The starting design is an 88-residue minibinder that lays two helices against a helical surface of FliE, a protein of the bacterial flagellar hook-basal body complex.

Target sequence: MKINALPILQSNNHSLKTENENQNINFQDVFKETIEKVNGLQMEANQKSIDFALGGINAPDIHEVMISMEKASLALNLTIEIRNKLVEAYQEIMRMQV

Starting design: MNKRKEIRILKIFLRILEDILDHKKKNPDISEIAELLAKLVLQVLIDFLQRFDREARRIARELRKVADKNGGIEDYADALRDAIEDLD

The binder's first helix follows the target from Met96 back to Leu78, presenting Ile9, Ile12, Phe13, Ile16 and Ile20. Its second helix bridges that stretch and the target helix running from Phe27 to Lys37. Binding was never measured, and every structure and outcome here is a computational prediction. Each step mutates the binder and is compared with the working design, the best so far.

We begin with Asp29 to Gln and Phe48 to Arg. This variant's predicted grip on the target is tighter than before. In the loop between the helices, Asp29 only grazed target Lys71, whereas the longer Gln rests against Lys71 and Leu74. Arg48 keeps Phe's partners, target Tyr90 and Ile93, presumably through its hydrocarbon stem. Either mutation could be responsible, and both enter the working design.

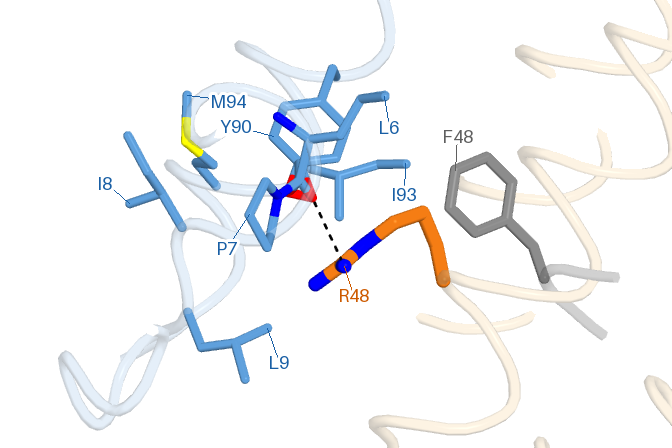
Phe48 to Arg near target Tyr90, Ile93 and Met94, with the old side chain gray, the new one orange and target residues blue. These views use one predicted model apiece and draw its polar contacts as dashes; a bond that most other predictions lack is treated as absent in the text.

Looking at Val41 to Tyr with Gln43 to Lys, the predicted binding verdict is strongly unfavorable. Val41 met only target Leu86, while Tyr reaches Ile82, Lys85 and Leu86 and hydrogen-bonds to their backbone. However, binder Ile16 loses target Ile82, suggesting that the ring crowds its neighbors. Position 43 makes no lasting contact either way. Both mutations are dropped.

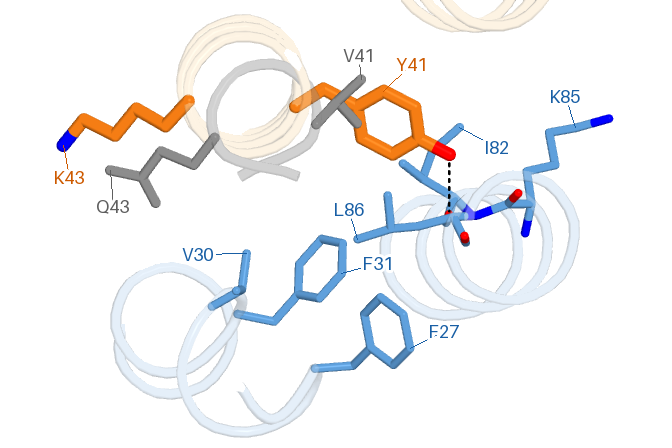
Val41 to Tyr and Gln43 to Lys, with target Phe27, Ile82, Lys85 and Leu86.

Next the binder is altered by Ile16 to Ser and Glu32 to Gln. Its modelled grip is thereby greatly loosened. Small, polar Ser hardly reaches target Ile82 and Lys85, which Ile covered, and uncharged Gln gives up the salt bridge to target Lys37. Either loss could be costly, and the pair is discarded.

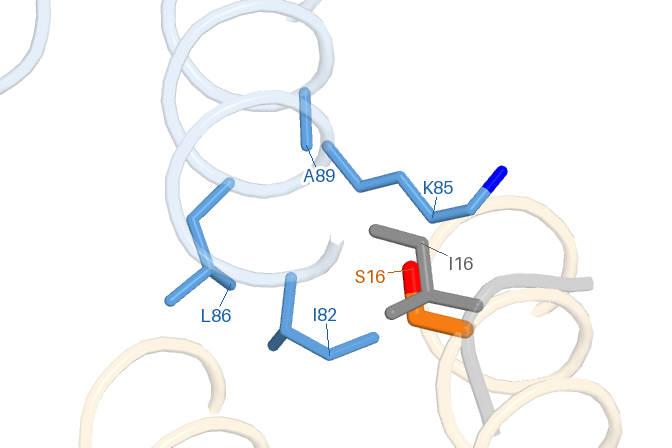
Ile16 to Ser beside target Ile82, Lys85 and Leu86.

If the binder takes on Phe13 to Leu and Leu37 to Phe, its engagement with the target is predicted to be impaired. Phe13 spanned target Leu86, Ala89 and Ile93, but Leu, though also hydrophobic, seems too short to hold them. Phe37 keeps Leu's neighbors, target Thr34, Leu78, Thr79 and Ile82, while binder Ile16 again loses Ile82. Neither mutation is kept.

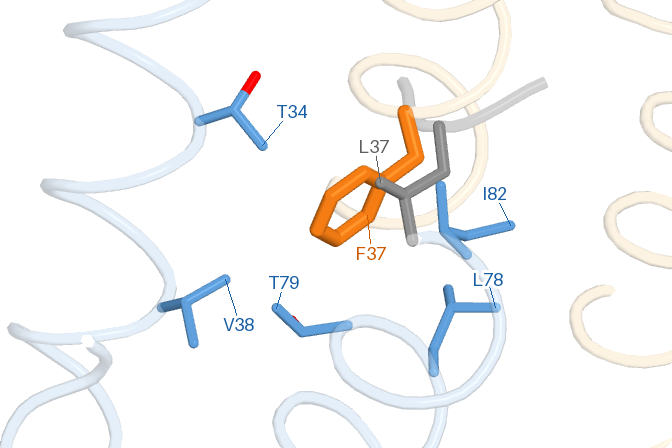
Leu37 to Phe among target Thr34, Leu78, Thr79 and Ile82.

With Leu36 to Tyr and Phe52 to Ala, the computed grip is about as tight as before. Tyr stays against target Glu33, Thr34 and Lys37, and adds a hydrogen bond to Glu33. Ala52, in a loop, loses target Gln97. The effects may cancel or may both be small, and the working design stands.

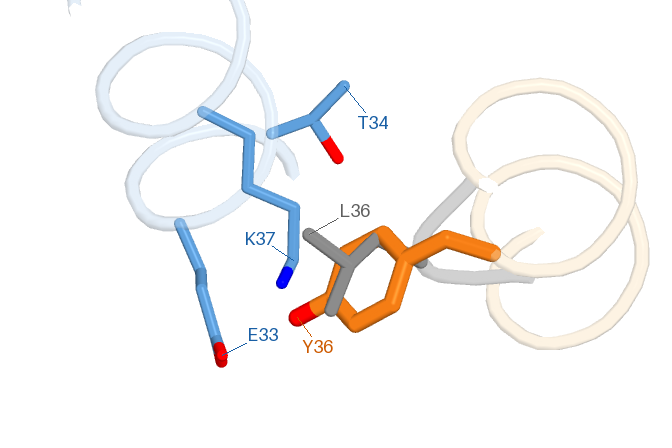
Leu36 to Tyr beside target Glu33, Thr34 and Lys37.

For Ile33 to Gln with Arg48 to Ile, the predicted verdict is neutral. Gln keeps target Lys37 and Ala75 and adds hydrogen bonds to Thr79 and the backbone of Thr34, which may only repay the cost of shielding an amide from water. Ile48, like Arg, lies against target Tyr90 and Ile93. Neither is adopted.

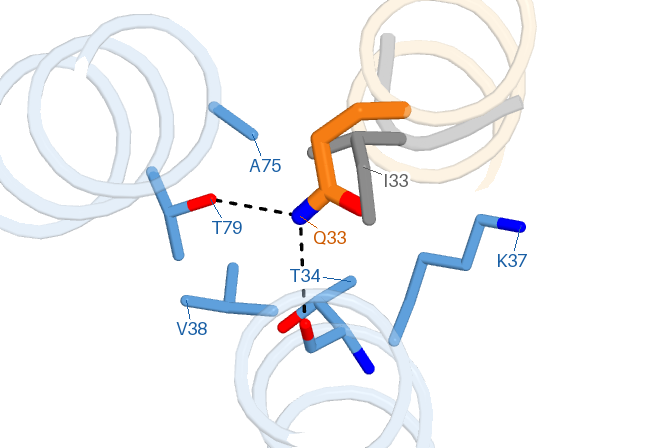
Ile33 to Gln among target Thr34, Lys37, Ala75 and Thr79.

The following step introduces Val44 to Ile and Phe52 to Leu. The modelled grip stays much as it was. Ile's extra carbon reaches target Phe27 as well as Leu86, while Leu52 only brushes target Gln97, where Phe rested. This modest trade is not carried forward.

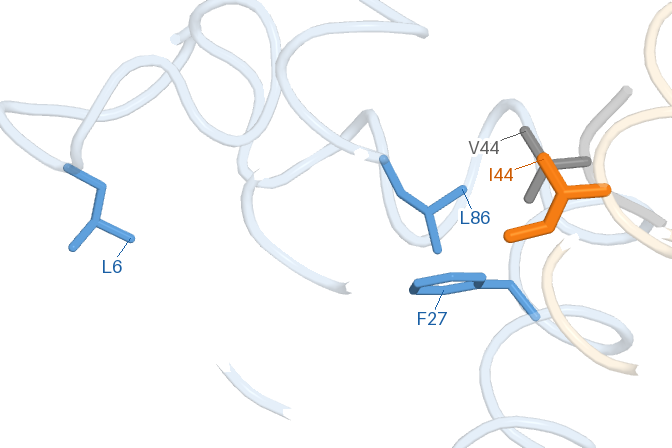
Val44 to Ile near target Phe27 and Leu86.

If the binder takes on Ala34 to Met and Val44 to Ala, its engagement is expected to be preserved. Met settles against target Leu78, which Ala34 scarcely reached. Ala44 exchanges target Leu86 for Phe27 and Tyr90, so even a methyl group finds partners here. The working design is unchanged.

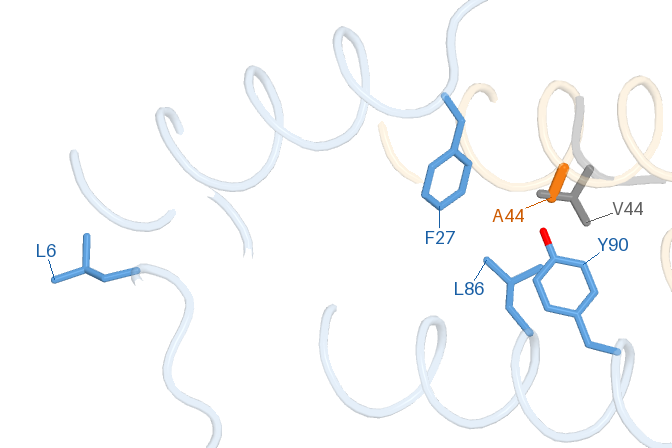
Val44 to Ala near target Phe27, Leu86 and Tyr90.

The variant with Ile20 to Phe and Asp47 to Leu has a far looser predicted grip. Phe20 adds target Leu78 to Ile82, and position 47, previously free, meets target Gln23. Yet binder Phe13 loses target Ala89 and Ile93, and binder Ile16 loses Ile82. The larger ring may be levering the first helix out of place. Both mutations are rejected.

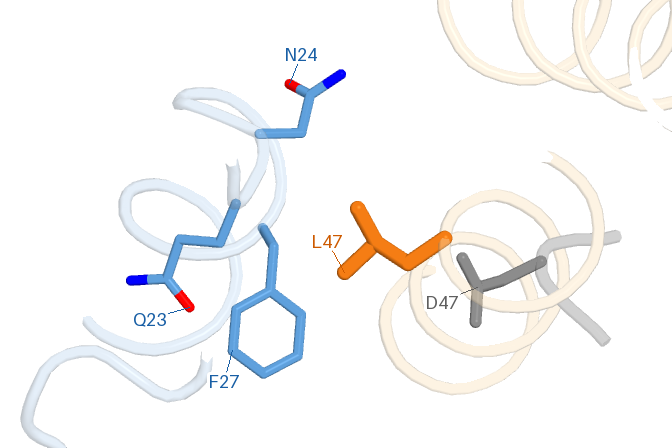
Asp47 to Leu near target Gln23, Asn24 and Phe27.

Looking at His23 to Arg with Asp47 to Glu, the computed verdict is neutral. Arg stays against target Leu78 and turns the hydrogen bond with target Glu81 into a salt bridge, which may be worth little more if water competes for the charges. Position 47 has no stable partner in either form. Neither mutation is retained.

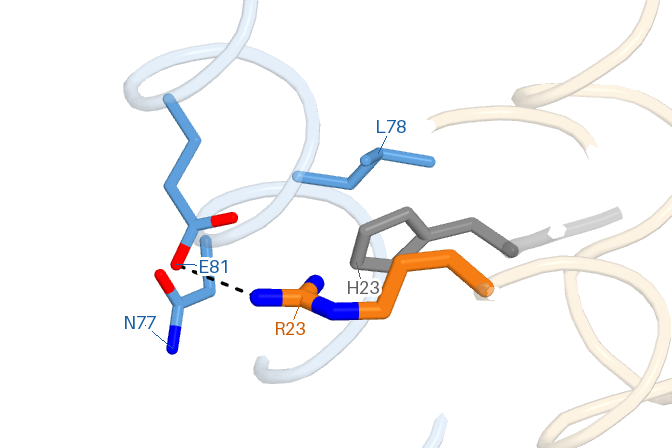
His23 to Arg beside target Leu78 and Glu81.

Now the binder is altered by Asn27 to Leu and Glu32 to Leu. Its predicted grip is sharply loosened. Loop position 27 touches target Leu74 as before, but Leu32 loses target Lys37 altogether, salt bridge included. Both replacements of Glu32 accompany large predicted losses, which suggests that its charge matters, although neither was made alone. The pair is dropped.

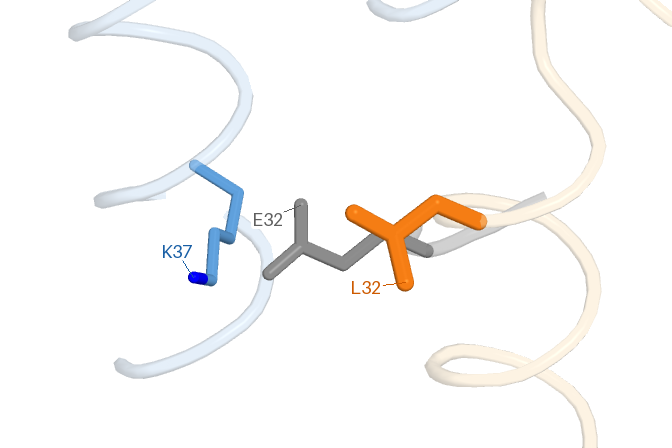
Glu32 to Leu opposite target Lys37.

If the binder takes on Arg8 to Glu and Ala34 to Trp, its engagement is predicted to be severely impaired. Position 8 still touches target Met96, but the salt bridge to target Glu92 is gone, and an acid now sits near an acid. Trp34 reaches target Leu78 while binder Ile30 loses it. Met34 caused the same exchange in a neutral step, so suspicion falls on the charge reversal or on Trp's greater bulk. Neither is kept.

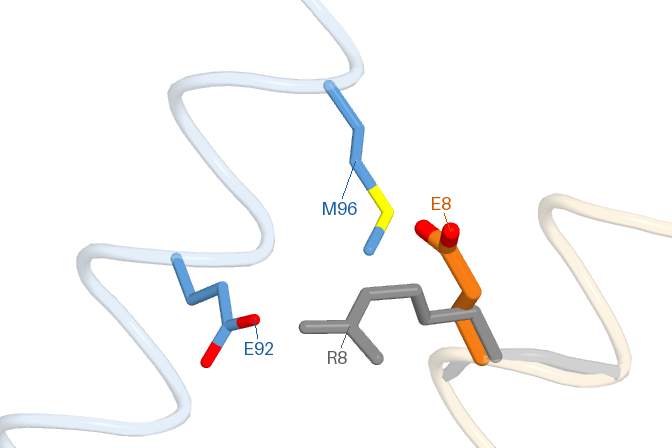
Arg8 to Glu beside target Glu92 and Met96.

With Leu40 to Ala and Val44 to Ala, the modelled grip is tighter than before. Position 40 keeps target Val30 and trades Phe31 for Phe27, while position 44 moves from Leu86 to Phe27. Binder Ile33, Lys39 and Gln43 gain target Val38, Val30 and Asn26, respectively. Smaller side chains apparently let the helices draw closer. Ala44 brought no gain alongside Met34, so the benefit may need Ala40. Both mutations join the working design.

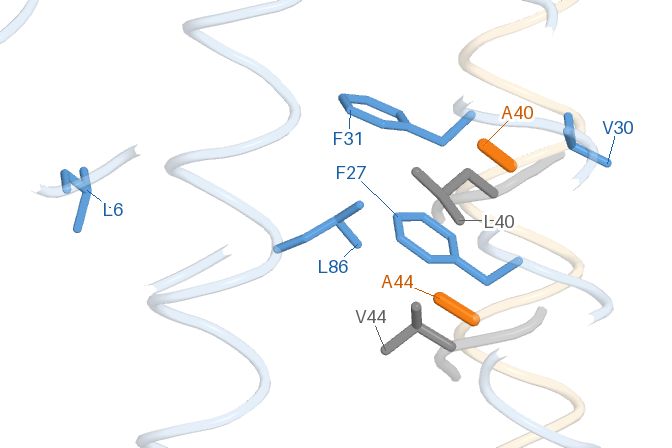
Leu40 to Ala and Val44 to Ala, with target Phe27, Val30, Phe31 and Leu86.

For His23 to Asn with Ile33 to Val, the predicted verdict is neutral. Asn keeps target Leu78 but loses the hydrogen bond to Glu81. The shorter Val keeps target Val38 and Ala75 but releases Lys37 and Leu41. These lost contacts appear dispensable, and the working design stands.

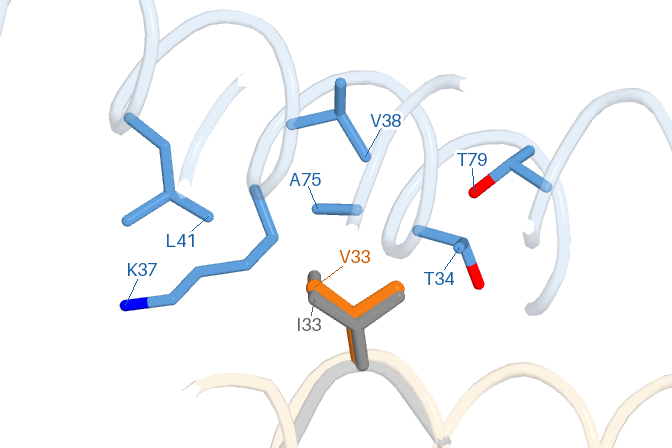
Ile33 to Val among target Lys37, Val38, Leu41 and Ala75.

The binder is then altered by Arg48 to Trp and Phe52 to Thr. Its computed grip is essentially unchanged. Trp holds target Ile93 but not Tyr90, and Thr leaves Ile93, which Phe52 touches in the working design. The large ring offers no evident advantage, and neither mutation is adopted.

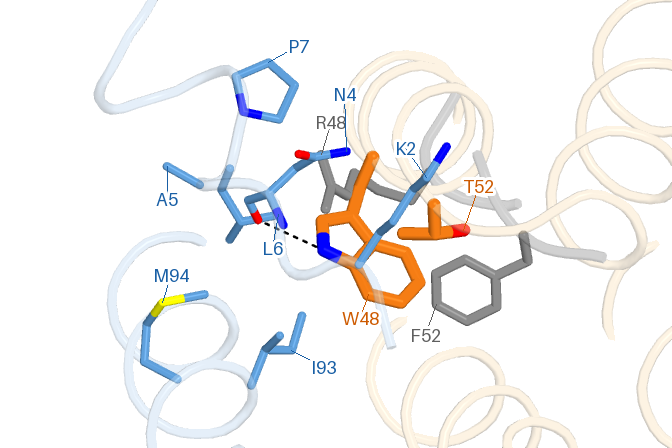
Arg48 to Trp and Phe52 to Thr, with target Ile93 and Met94.

If the binder takes on Ile12 to Leu and Phe52 to Arg, its engagement will likely be preserved. Differently branched, Leu keeps target Glu92 but loses Ala89, and Arg52 leaves target Ile93. Having accepted Ala, Leu, Thr and Arg, position 52 looks peripheral. The working design stays.

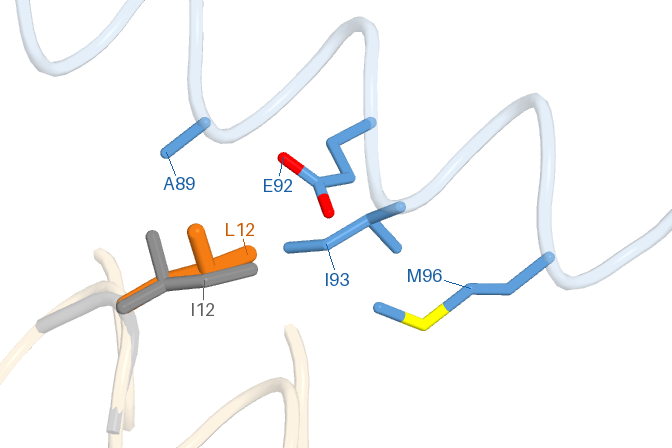
Ile12 to Leu near target Ala89, Glu92 and Ile93.

The variant with His23 to Val and Arg48 to Val has a predicted grip no tighter or looser than before. Val23 keeps target Leu78 but cannot hydrogen-bond to Glu81, and Val48 keeps target Ile93 but not Tyr90. A small nonpolar contact seems sufficient at each site. Neither is carried forward.

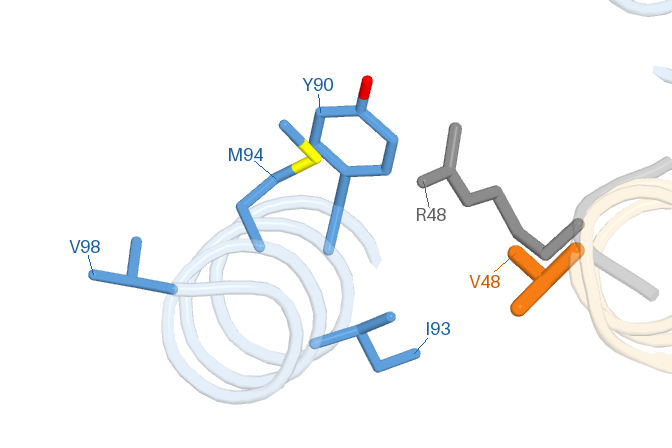
Arg48 to Val near target Tyr90, Ile93 and Met94.

Looking at Leu36 to Ile with Arg48 to Gln, the predicted verdict is unfavorable. Ile still meets target Glu33, Thr34 and Lys37, and Gln still meets Tyr90 and Ile93, so their own contacts do not explain the result. Binder Ile33, Lys39 and Ala40 lose target Val38, Val30 and Phe27, respectively, hinting that the second helix shifts. Both mutations are dropped.

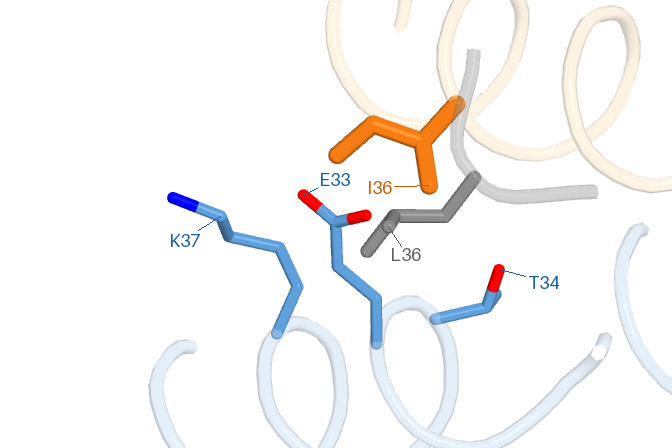
Leu36 to Ile beside target Glu33, Thr34 and Lys37.

The best design overall therefore carries Asp29 to Gln, Leu40 to Ala, Val44 to Ala and Phe48 to Arg. It is predicted to bind far better than the starting design, and its interface is modelled with confidence.

Final design: MNKRKEIRILKIFLRILEDILDHKKKNPQISEIAELLAKAVLQALIDRLQRFDREARRIARELRKVADKNGGIEDYADALRDAIEDLD

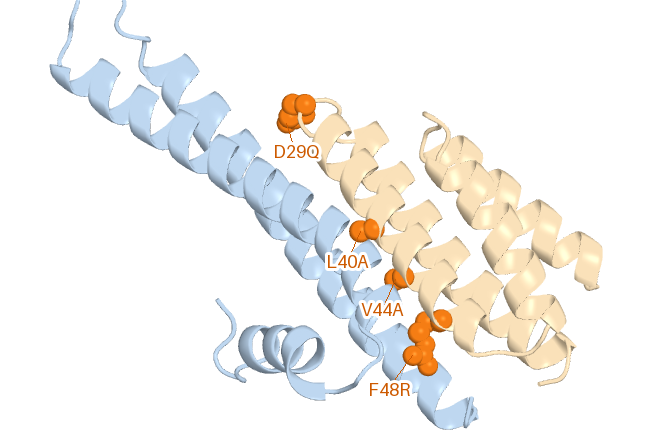
The final complex, with the target pale blue, the binder pale orange and the side chains that differ from the start as orange spheres.

What does this target want? Since mutations came in pairs, the lessons for single positions are inferences. The predictions favor a well-fitted hydrophobic core, with binder Phe13, Ile16, Ile20, Leu37 and Val41 covering the target from Leu78 to Ile93. Watch binder Ile16 against target Ile82, a contact that weakens or vanishes in several of the poorer variants. The predictions also favor complementary charges, with binder Arg8 facing target Glu92 and binder Glu32 facing target Lys37.

Opposite target Phe27 and Val30, the models prefer small side chains at binder positions 40 and 44. Gln suits position 29, near target Lys71, while positions 23, 33, 48 and 52 tolerate variety. The predictions argue against shrinking 13 or 16, removing either charge, or forcing aromatic rings into 20, 37 or 41, where new contacts can come at the expense of established ones.